# Variants of a minibinder against glutaredoxin-dependent peroxiredoxin

The target is glutaredoxin-dependent peroxiredoxin: MSTSPVPLPPLALTSLNGQPVSLAGFAGKPTVVNLWATWCPPCVREMPVMQQAQAANPDVNIVFVNQGEDAKAITSFLNRHSLTLRNVLLDPKRLTGAALGHSALPTTLFFDAQGKLAGTRIGELSQATLTQRLTSLRADSSQPQQLTSP

The starting binder is: SREERYFKEFMEIFEGVNEEELLSLKKGFAKNAGVMDPEMKLMAKVFKKAFNKKMKQLKAEKNQ

All structures are modelled, and every statement about binding rests on a prediction for the interface rather than a measurement.

## 1. E15P

With E15P, computed binding goes down, and the starting design remains the parent, the best design so far. In this binder loop, glutamate and proline both only graze target R80, while binder I13 gains contact with target W39. These contacts do not explain the drop, though proline may restrict the loop's backbone unfavorably.

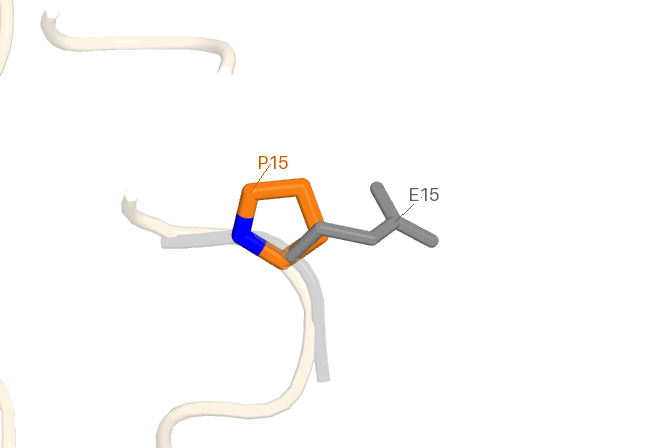
E15P has no target residue near enough to draw; close-ups show the old side chain in gray, the new one in orange and any target residues in blue. Throughout, dashed lines are the polar contacts of just the one model drawn; the discussion ignores those that don't recur across predictions.

## 2. E9L

E9L sends computed binding sharply down and is not kept. In the binder's first helix, E9 rests against target P41 and forms a salt bridge, a pairing of opposite charges, with target R45. Leucine preserves the proline contact but has no charge to offer the arginine. The lost bridge probably outweighs a new contact between binder I13 and target W39.

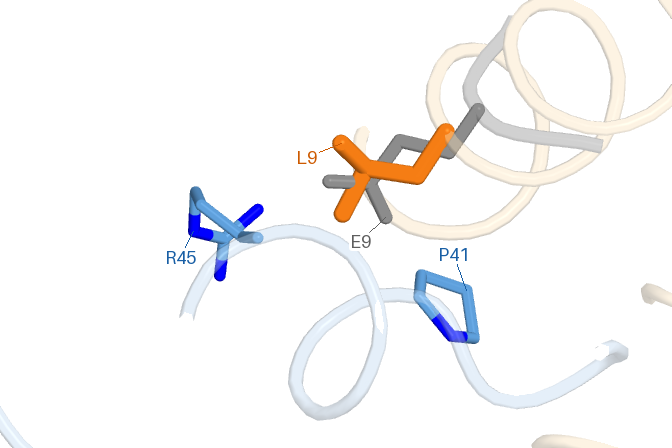
E9L beside target P41 and R45.

## 3. M40I

Computed binding is essentially unchanged by M40I, so the parent keeps methionine. In the binder's third helix, M40 only brushes target W39, whereas isoleucine settles against the ring. A closer nonpolar contact does not necessarily improve the prediction.

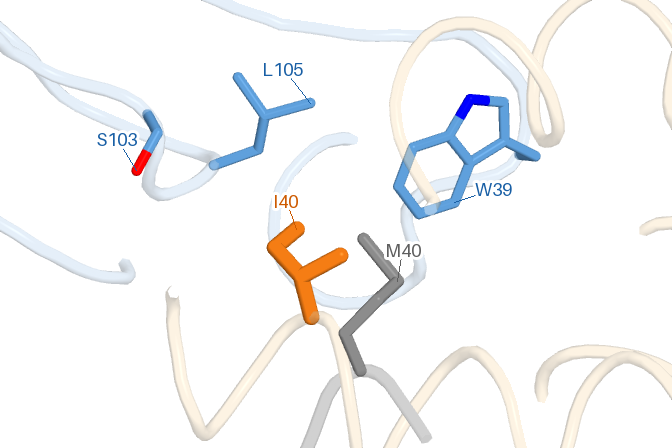
M40I with target W39, S103 and L105.

## 4. E9K

Under E9K, computed binding goes far down, and the parent stands. The model cannot place this variant reliably, so its contacts cannot be interpreted. A plausible cause is that lysine puts a positive charge where the binder's glutamate pairs with positive target R45.

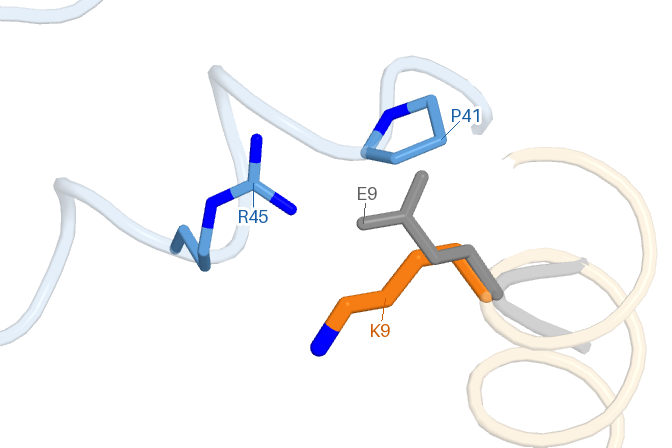
E9K with target P41 and R45.

## 5. V17W

V17W lowers computed binding and is set aside. Valine in this binder loop touches target R80, and tryptophan extends to target S76 and F77 as well. Binder M40 and M43 also gain contacts, but binder E21 loses its hydrogen bond to target S76, and binder L25 leaves target T38. The bulky ring may win its extra surface by disturbing the fit nearby.

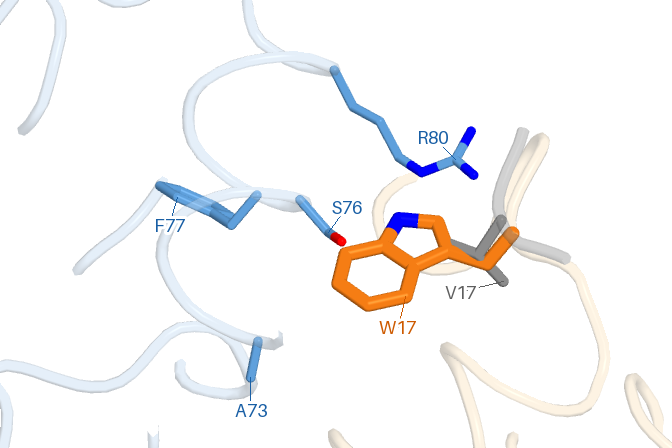
V17W alongside target A73, S76, F77 and R80.

## 6. F47W

Computed binding goes down with F47W, leaving the parent in place. In the binder's third helix, tryptophan lies against target W39, which phenylalanine scarcely reaches. Binder M40 and M43 gain contacts, but binder L25 loses both target T38 and W39. The larger ring seems to displace more useful packing than it adds.

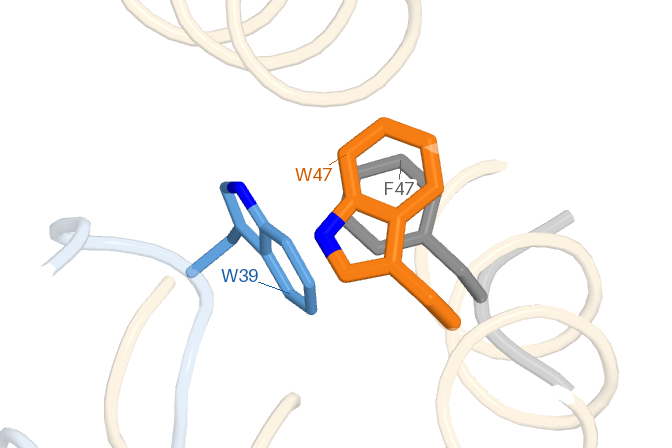
F47W next to target W39.

## 7. V35Q

V35Q leaves computed binding about level and is not carried forward. Both side chains touch target S103 from a binder loop, and glutamine adds a hydrogen bond to it. Such a bond may bring little because both partners could otherwise bond to water.

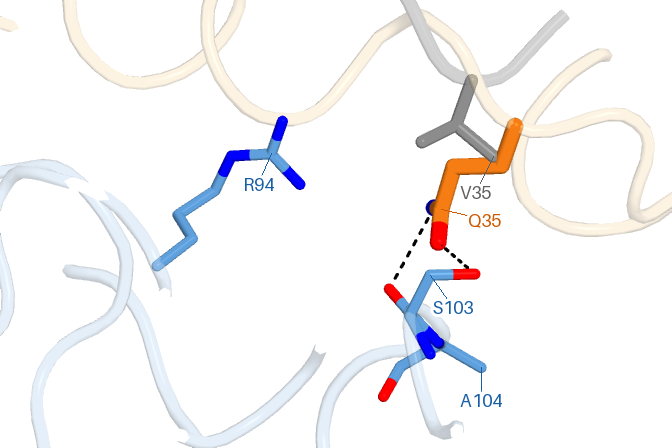
V35Q with target R94, S103 and A104.

## 8. N32F

With N32F, computed binding goes up, and this variant becomes the parent. In the binder's second helix, asparagine touches target W39 and hydrogen-bonds to the backbone of target Q67. Phenylalanine gives up that bond but fits against target W39, Q67, R94 and L105, while binder K31 gains a hydrogen bond to the backbone of target G68. A broad nonpolar ring probably fills this site better than a small amide.

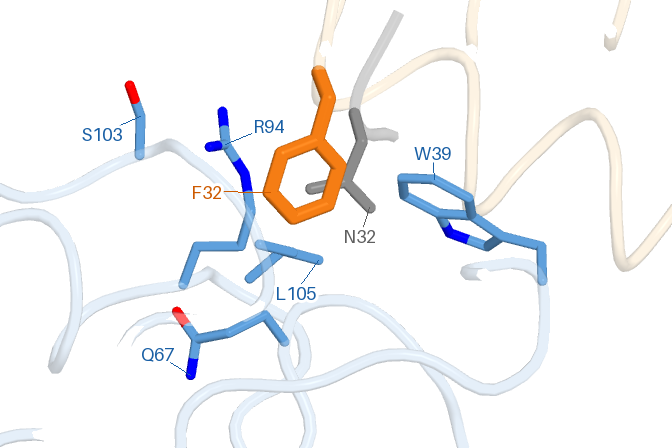
N32F among target W39, Q67, R94, S103 and L105.

## 9. F32L

F32L takes computed binding steeply down, so phenylalanine stays. Leucine still meets target W39, R94 and L105 but no longer reaches Q67. Being nonpolar is apparently not enough here: the size and flat face of the ring seem to matter too.

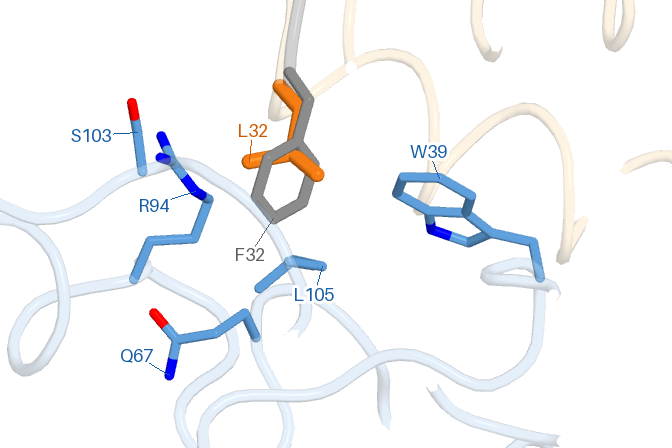
F32L among target W39, Q67, R94, S103 and L105.

## 10. M36D

Computed binding rises with M36D, which joins N32F in the parent. Neither side chain at this binder loop position makes a consistent target contact, so contacts do not explain the gain. Aspartate might suit a water-exposed loop better than methionine, or favor a useful loop shape.

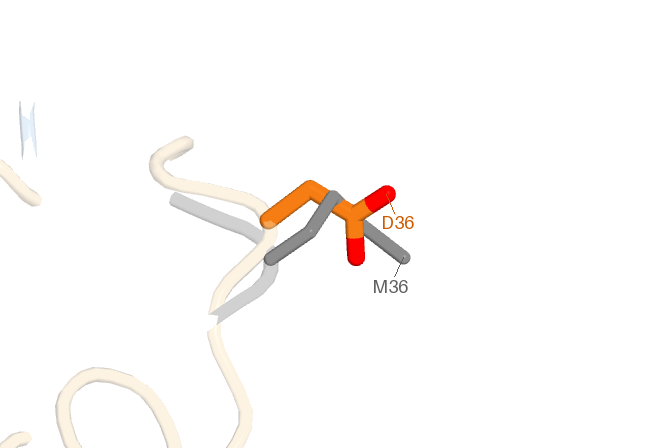
M36D, with no target residue close enough to show.

## 11. I13S

I13S brings computed binding down a long way and is discarded. From the binder's first helix, the parent's isoleucine covers target W39, P41 and V44. Serine leaves this patch and only skims target R80, and binder L25 loses target T38. A small polar side chain probably cannot stand in for the nonpolar bulk buried here.

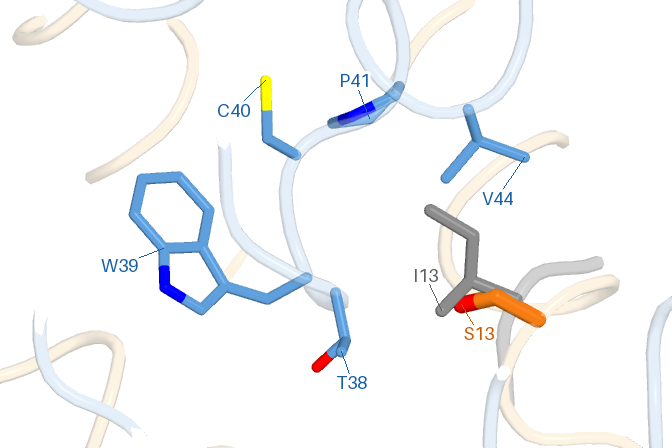
I13S with target T38, W39, C40, P41 and V44.

## 12. I13W

With I13W, computed binding falls heavily, and the parent retains isoleucine. Tryptophan keeps target W39, P41 and V44 and adds C40, but binder L25 comes away from target T38 and W39. Together with the serine variant, this suggests a site that needs nonpolar bulk yet has limited room.

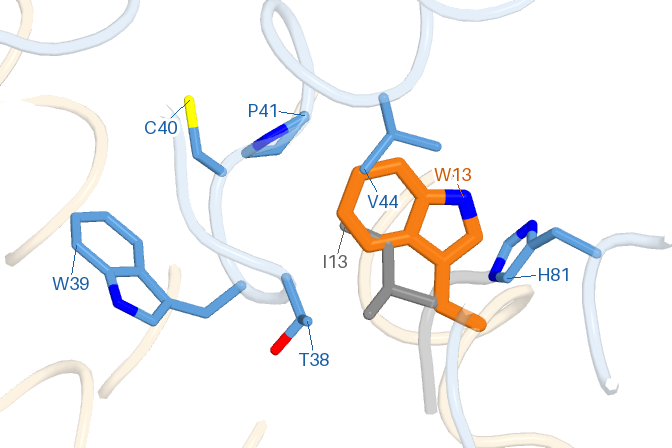
I13W with target T38, W39, C40, P41, V44 and H81.

## 13. E9R

E9R drives computed binding far down and is not kept. Arginine still touches target P41 and R45, but the salt bridge gives way to neighboring positive charges, and binder I13 loses target W39. Leucine, lysine and arginine all fare much worse than glutamate, which points to negative charge as the feature that matters.

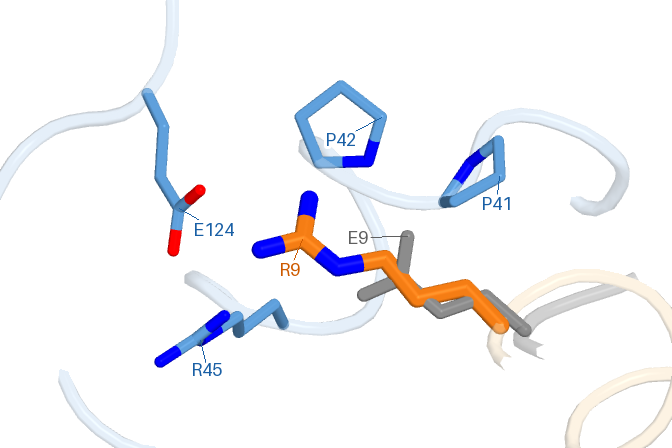
E9R near target P41, P42, R45 and E124.

## 14. E20Q

Computed binding hardly moves with E20Q, and the parent is unchanged. Glutamate in the binder's second helix forms a salt bridge with target K72, while glutamine has no lasting target contact. Unlike the bridge to target R45, this one appears dispensable, perhaps because water screens it.

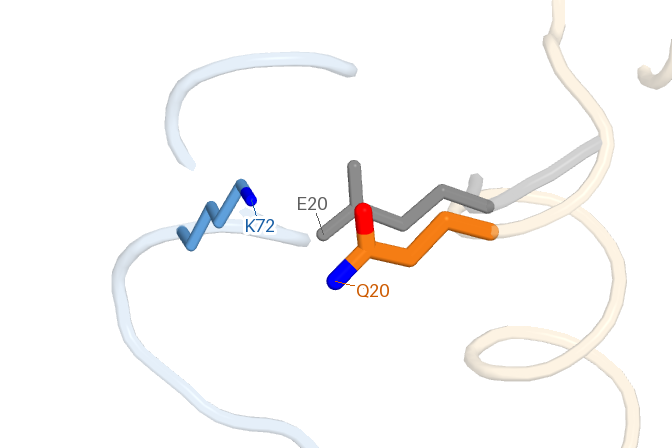
E20Q beside target K72.

## 15. E21D

E21D holds computed binding roughly steady, so glutamate stays. In the binder's second helix, E21 hydrogen-bonds to target S76 and pairs with target R80. The shorter aspartate forms a salt bridge with target K72 instead, which may compensate for what it loses.

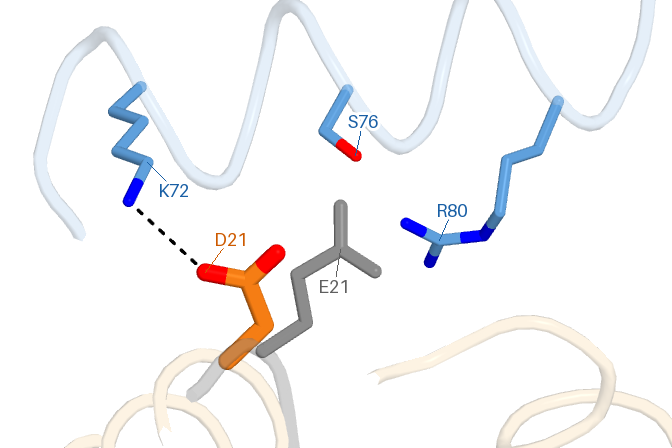
E21D with target K72, S76 and R80.

## 16. Y6S

After Y6S, computed binding is much lower, and the replacement is dropped. Tyrosine in the binder's first helix leans on target P41, whereas serine finds no consistent partner. Binder I13 also loses target W39, and binder D37 loses target A104. Aromatic rings sit well against proline, and this one may also steady the surrounding interface.

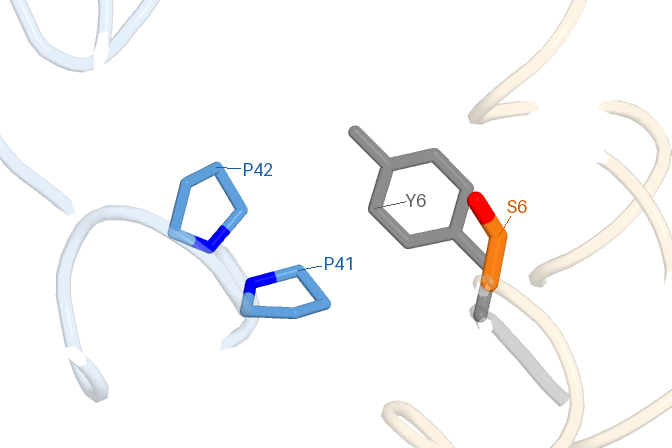
Y6S beside target P41 and P42.

## 17. F29Q

F29Q moves computed binding up and enters the parent. Both side chains lie against target W39 from the binder's second helix, so the contacts offer no clear reason. Glutamine may preserve enough of that contact while presenting a polar tip to water.

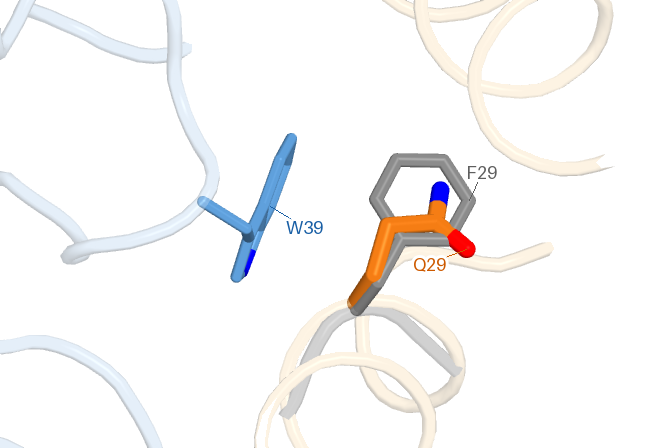
F29Q next to target W39.

## 18. E21D

On the parent that now carries F29Q, E21D makes little difference to computed binding and is not adopted. Aspartate again trades the hydrogen bond to target S76 and the salt bridge with R80 for a bridge with K72. Either acid seems able to find a partner on this target helix.

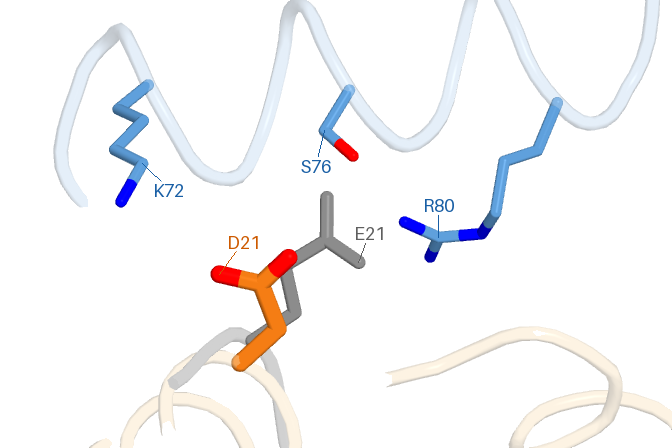
E21D shown with target K72, S76 and R80.

## The final design and what the predictions favor

The best design carries F29Q+N32F+M36D, and its computed binding is far above that of the start, with a confidently predicted interface.

Its sequence is: SREERYFKEFMEIFEGVNEEELLSLKKGQAKFAGVDDPEMKLMAKVFKKAFNKKMKQLKAEKNQ

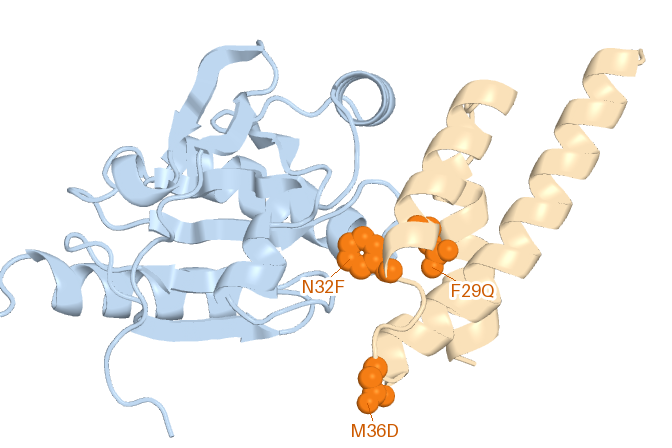
The final complex, with the target in pale blue, the binder in pale orange and the side chains of F29Q+N32F+M36D as orange spheres.

The predictions favor a binder that closely covers the nonpolar surface around target W39 and P41. That means an aromatic ring at binder position 6 against target P41, a medium-sized nonpolar side chain at 13 against target P41 and V44, and phenylalanine at 32 among target W39, Q67, R94 and L105. Beside this surface, they strongly favor glutamate at binder position 9, opposite target R45.

Polar residues are preferred at binder positions 29 (glutamine) and 36 (aspartate), for uncertain reasons, while 20, 21, 35 and 40 tolerate the replacements tried. The predictions argue against removing or reversing the charge at binder position 9, shrinking 6, 13 or 32, and putting proline at 15. They also disfavor tryptophan at 13, 17 or 47, where each added contact comes with a loss of packing by binder L25.